Client: The target is the RRM domain of the Drosophila melanogaster DNA-binding protein modulo, and the binder is an antibody Fv. Where do they meet?

Target: RTVVVGLIGPNITKDDLKTFFEKVAPVEAVTISSNRLMPRAFVRLASVDDIPKALKLHSTELFSRFITVRRISQ

Starting design: VH: QVQLVQSGAEVKKPGASVKVSCKASGYTSTEYFMNWVRQAPGQGLEWMGEISFYDGVAYYDEKFQGRVTMTRDTSISTAYMELSRLRSDDTAVYYCARFPVESNNGFDYWGQGTTVTVSS VL: DIQMTQSPSFLSASVGDRVTITCRASQSVYTNVAWYQQKPEKAPKRLIYKASNLQSGVPSRFSGSGSGTEFTLTISSLQPEDFATYYCQQSYGSTKTFGQGTKLEIK

Consultant: Mainly along the target's strands at S59 to E61 and R65 to R70, plus nearby loops and helical K56. Numbering is sequential along each chain, not by an antibody scheme. All structures and binding effects here are computed, not measured. Each trial alters the best design so far, the template.

Client: Heavy-chain D55 hydrogen-bonds to target T68, while light-chain N32 and K50 engage target E61. What is the net effect of heavy-chain D55Y + light-chain N32R + K50N?

Consultant: A large predicted loss, with no reliable pose. Removing the salt bridge to E61 may contribute.

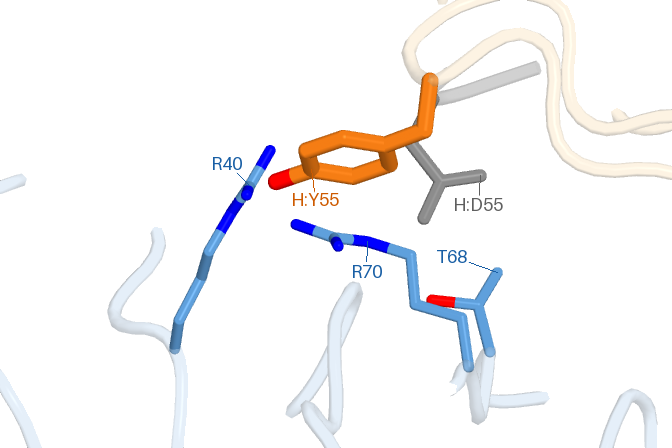
Heavy-chain D55Y overlaid on the template's pose near target R40, T68 and R70, with the old side chain gray, the new orange and target residues blue. Dashes in these pictures mark polar contacts in a single prediction; the text counts only contacts that most of the models share.

Client: Heavy-chain V101 rests against target L7 and R65; light-chain T95 has no steady contact. Is the interaction reinforced by heavy-chain V101A + light-chain T95V?

Consultant: Yes, it is predicted to be, and this becomes the template. Alanine gives up that packing but keeps a backbone hydrogen bond with target F66, and light-chain V95 gains no steady partner. The contacts don't explain the improvement.

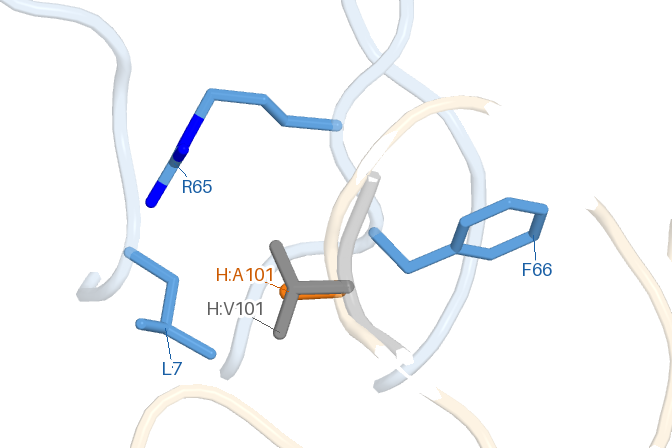
Heavy-chain V101A beside target L7, R65 and F66.

Client: Heavy-chain V57 touches target H58 and R70, and heavy-chain E102 pairs with target R65. Does V57N + E102R improve or worsen binding?

Consultant: It is expected to worsen it greatly. The pose is uncertain; lost nonpolar packing or an arginine facing R65 could be responsible.

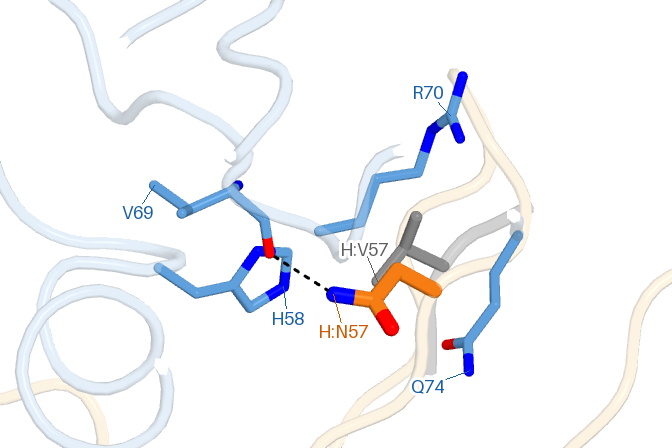
Heavy-chain V57N with target H58, V69, R70 and Q74.

Client: Heavy-chain Y54 lies against target G6, L7 and M38, heavy-chain A101 bonds to target F66, and light-chain Y92 grazes target T60. Explain what heavy-chain Y54W + A101Y + light-chain Y92Q does.

Consultant: It severely impairs predicted binding, leaving no dependable placement. The larger rings may crowd the area around L7.

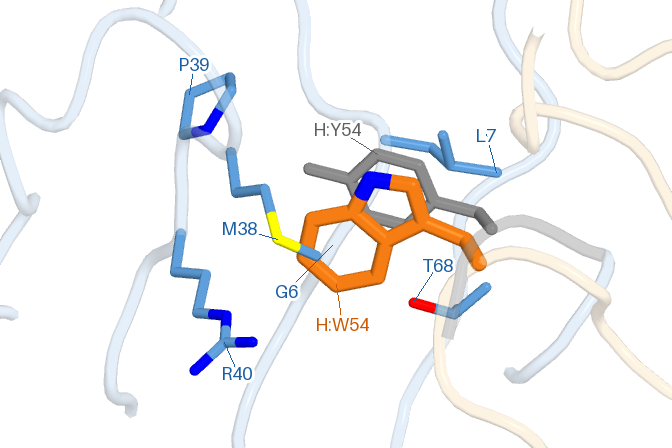
Heavy-chain Y54W near target G6, L7, M38 and R40.

Client: Heavy-chain E31 salt-bridges to target R65, heavy-chain N105 brushes target F66, and light-chain K96 hydrogen-bonds to target S59. What is the net effect of heavy-chain E31M + N105L + light-chain K96T?

Consultant: A large computed loss. New contacts can't be assigned, but methionine cannot form the salt bridge, and threonine may be too short to reach S59.

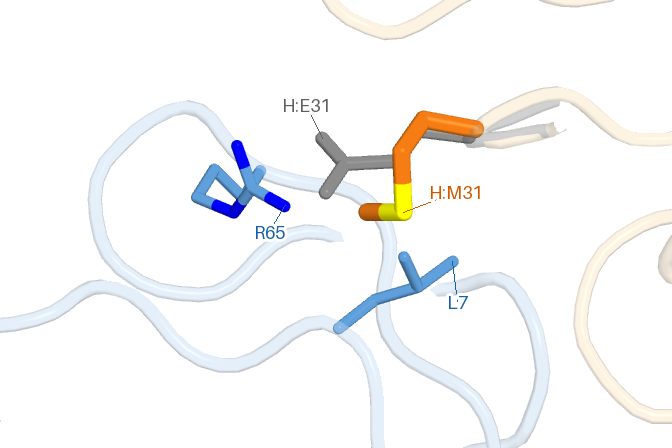
Heavy-chain E31M overlaid on the template's pose beside target L7 and R65.

Client: Heavy-chain F33 nestles among target L7, S59, F66 and T68, and heavy-chain A101 meets the F66 backbone. Is F33W + A101L likely to reinforce the interaction?

Consultant: No, it is predicted to undermine it badly, with no trustworthy pose. This central patch may lack room for bigger side chains.

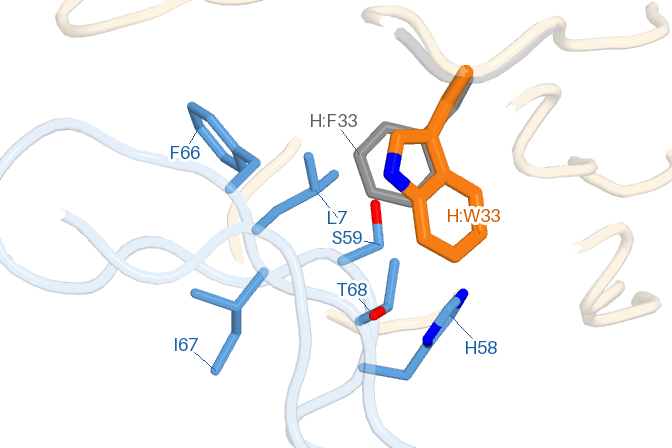
Heavy-chain F33W overlaid on the template's pose among target L7, S59, F66 and T68.

Client: Heavy-chain F99 leans on target F66, and heavy-chain E102 still pairs with target R65. Can you tell me whether F99H + E102K improves or worsens binding?

Consultant: Neither; it is modelled as about neutral, so the template stays. Histidine keeps the F66 contact, lysine sits near the like-charged R65, and heavy-chain E50 gains a hydrogen bond to target H58. The lost salt bridge seems dispensable, unless the other changes compensate.

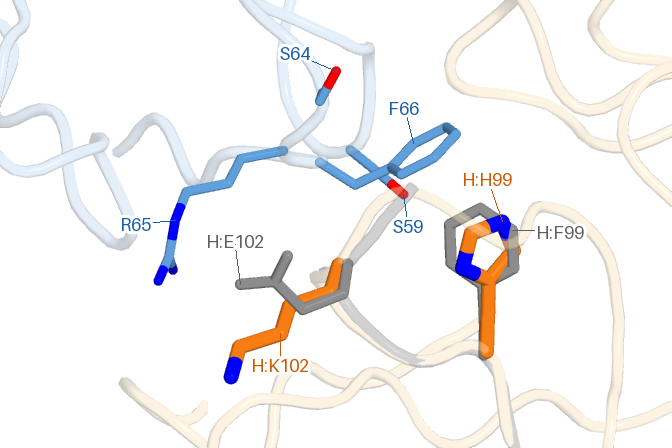
Heavy-chain F99H + E102K with target S59, S64, R65 and F66.

Client: Light-chain N32 and K96 hydrogen-bond to target E61 and S59, respectively. Explain what N32D + K96R does to binding.

Consultant: It sharply impairs computed binding, and the placement is unresolved. Aspartate may repel E61, and arginine's broad tip may fit poorly at S59.

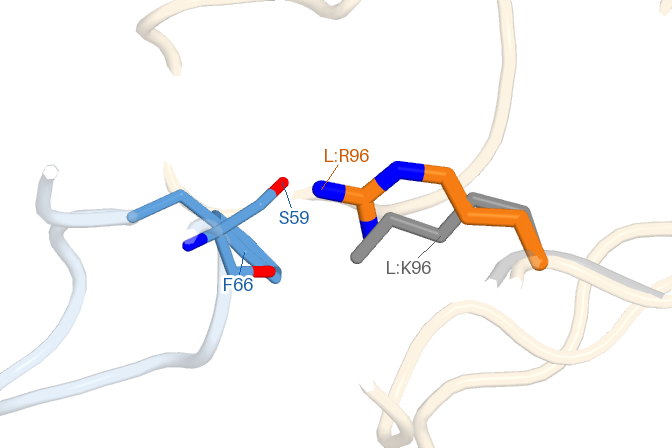
Light-chain K96R overlaid on the template's pose near target S59 and F66.

Client: Heavy-chain Y54 covers target G6, L7 and M38, while light-chain Y92 skims target T60. What is the net effect of heavy-chain Y54R + light-chain Y92S?

Consultant: A predicted net loss. Without a reliable pose the cause is uncertain, though arginine would bring positive charge near target R40.

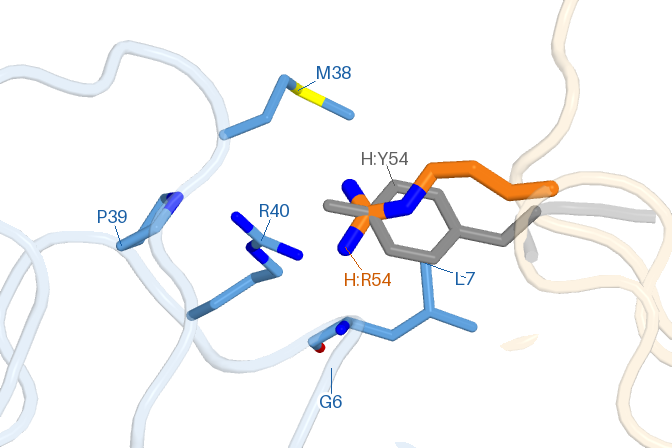
Heavy-chain Y54R beside target L7, M38 and R40.

Client: Heavy-chain D55 bonds to target T68, and light-chain K96 to target S59. Does heavy-chain D55Q + light-chain K96N reinforce the interaction?

Consultant: No, it is expected to weaken it greatly, and no clear pose emerges. Asparagine may fall short of S59, while glutamine removes a negative charge near target R70.

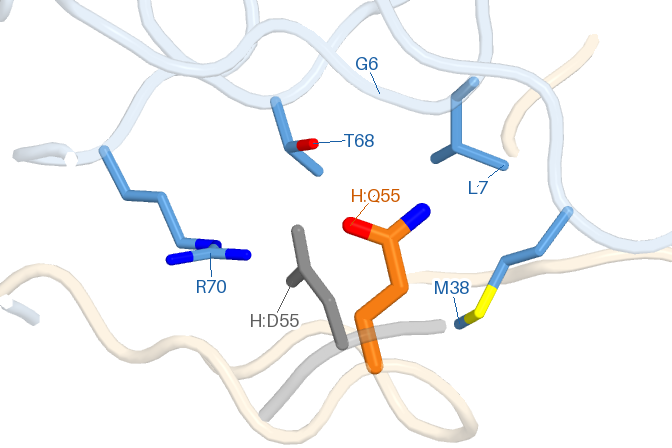
Heavy-chain D55Q overlaid on the template's pose near target M38, T68 and R70.

Client: Heavy-chain S103 shares a backbone hydrogen bond with target S64, and light-chain K50 salt-bridges to target E61. Is binding better or worse with heavy-chain S103T + light-chain K50F?

Consultant: Far worse in the prediction, with no settled placement. Phenylalanine cannot pair with E61, and threonine's branch might disturb the loop.

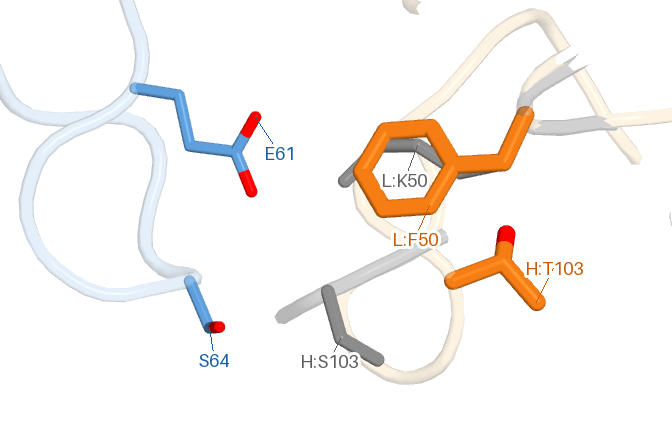
Heavy-chain S103T + light-chain K50F overlaid on the template's pose by target E61 and S64.

Client: Heavy-chain E50, S52 and E102 respectively bond to target S59, graze target T68 and pair with target R65. Explain what E50H + S52V + E102T does.

Consultant: It enhances predicted binding and becomes the template. Histidine hydrogen-bonds to target H58, valine packs against T68, and threonine only brushes target S64 and F66. Heavy-chain D55 trades its T68 contacts for a salt bridge with target R70. Valine's nonpolar surface plausibly suits the T68 methyl group, but no substitution can be credited alone.

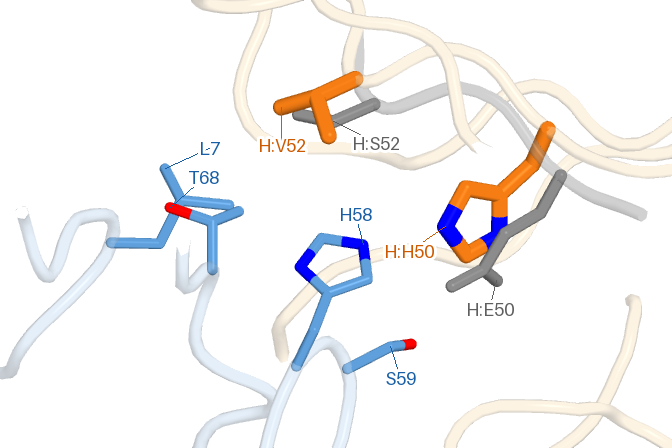
Heavy-chain E50H + S52V with target L7, H58, S59 and T68.

Client: Heavy-chain Y54 now rests on target M38, and heavy-chain N105 on target F66. What is the net effect of Y54E + N105G?

Consultant: A computed net gain, so both enter the template. Glutamate lies along target L7 and M38 and salt-bridges to target R40. Glycine makes no steady contact, but heavy-chain A101 now touches L7 and heavy-chain S103 touches F66. Hydrogen bonds to target S64 and E61 are lost. Charge pairing with R40 is a plausible reason, consistent with the arginine trial, though glycine may also let its loop resettle.

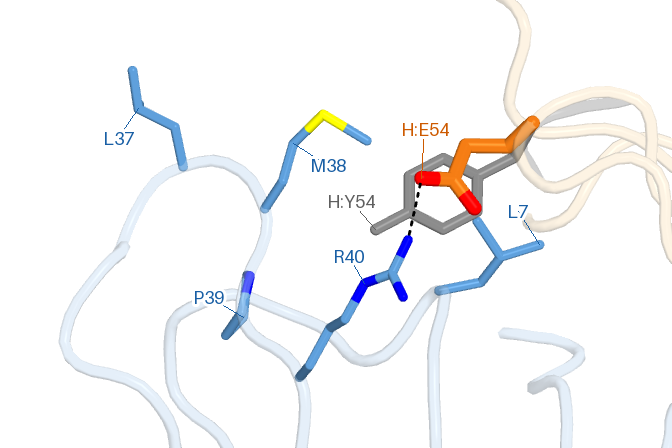
Heavy-chain Y54E near target L7, M38 and R40.

Client: Heavy-chain Y59 contacts target H58 and bonds to the target's V69 backbone; heavy-chain S103 touches target F66. Is the interaction reinforced by Y59S + S103W?

Consultant: No, it is modelled as greatly undermined. Serine scarcely reaches H58 and loses the V69 bond, while tryptophan meets target S64 instead of F66. Light-chain S94 also loses its bond to target K56. Regained hydrogen bonds to target S64 and E61 apparently cannot compensate.

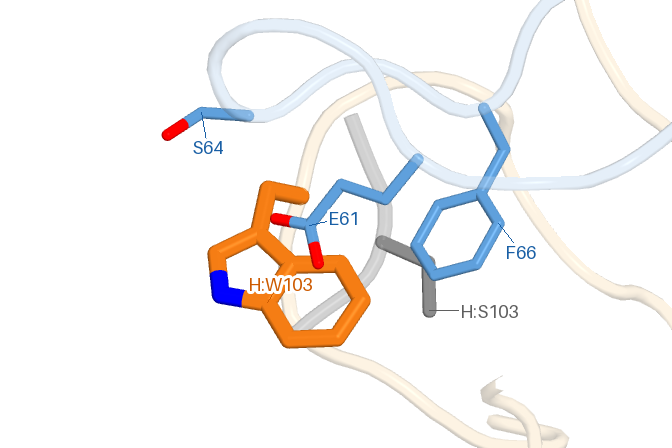
Heavy-chain S103W with target E61, S64 and F66.

Client: Heavy-chain A101 contacts target L7 and F66, and light-chain S94 bonds to the backbone of target K56 and H58. Does heavy-chain A101W + light-chain S94T improve or worsen binding?

Consultant: It greatly worsens predicted binding. Both positions keep their bonds and add packing, tryptophan on target R65 and threonine on H58. However, heavy-chain E31 loses its salt bridge to R65 and heavy-chain S103 leaves F66, suggesting that the bulky ring displaces useful neighbours.

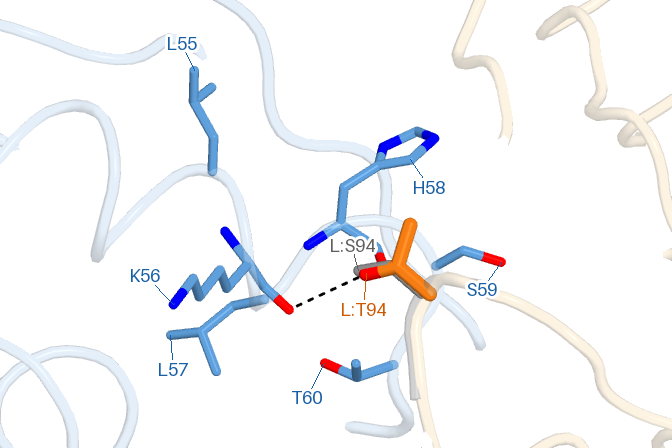
Light-chain S94T beside target K56, H58 and S59.

Client: Heavy-chain Y59 still engages target H58 and V69, and light-chain S94 the target's K56 and H58 backbone. Explain what heavy-chain Y59H + light-chain S94D does.

Consultant: It leaves computed binding about unchanged, and the template stays. Histidine keeps the H58 packing without the V69 bond. Aspartate exchanges its backbone bonds for packing and a salt bridge with K56, which may offset the losses.

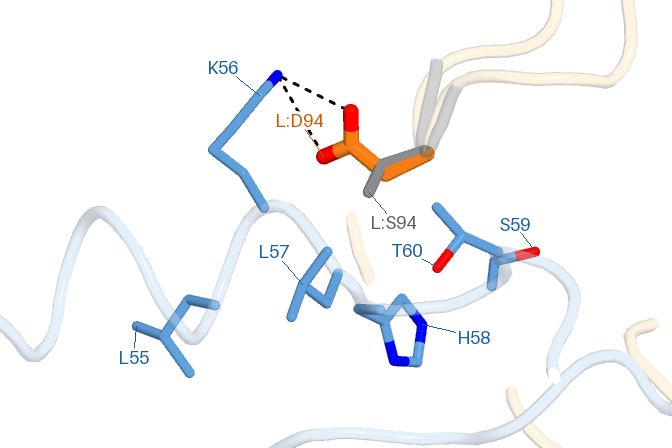
Light-chain S94D beside target K56, H58 and S59.

Client: Which design is best overall?

Consultant: The one carrying heavy-chain E50H + S52V + Y54E + V101A + E102T + N105G and light-chain T95V. Its predicted binding is far better than the start's, with moderate confidence in the interface.

Final design: VH: QVQLVQSGAEVKKPGASVKVSCKASGYTSTEYFMNWVRQAPGQGLEWMGHIVFEDGVAYYDEKFQGRVTMTRDTSISTAYMELSRLRSDDTAVYYCARFPATSNGGFDYWGQGTTVTVSS VL: DIQMTQSPSFLSASVGDRVTITCRASQSVYTNVAWYQQKPEKAPKRLIYKASNLQSGVPSRFSGSGSGTEFTLTISSLQPEDFATYYCQQSYGSVKTFGQGTKLEIK

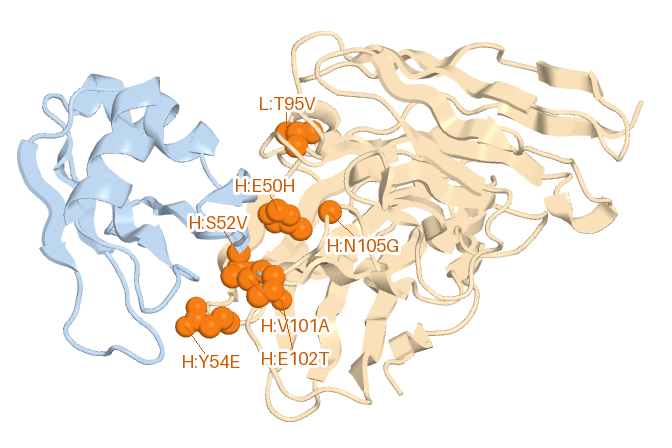
The final complex, with the target pale blue, the binder pale orange and side chains that differ from the start as orange spheres.

Client: So what does this target want from a binder?

Consultant: The predictions favor a snug nonpolar centre, with heavy-chain F33, V52 and F99 over target L7, F66 and T68. They favor rings at heavy-chain 50 and 59 beside target H58, and a small residue at heavy-chain 101 whose backbone bonds to F66.

Around that centre, they favor complementary charges: acidic heavy-chain E31, E54 and D55 facing target R65, R40 and R70, and light-chain K50 facing target E61. Light-chain S94 and K96 supply hydrogen bonds along target K56 to S59.

They argue against bulk at heavy-chain 33 or 101, positive charge at heavy-chain 54, and replacing heavy-chain D55 or light-chain K50 or K96. Since every trial combines substitutions, each of these preferences remains an inference.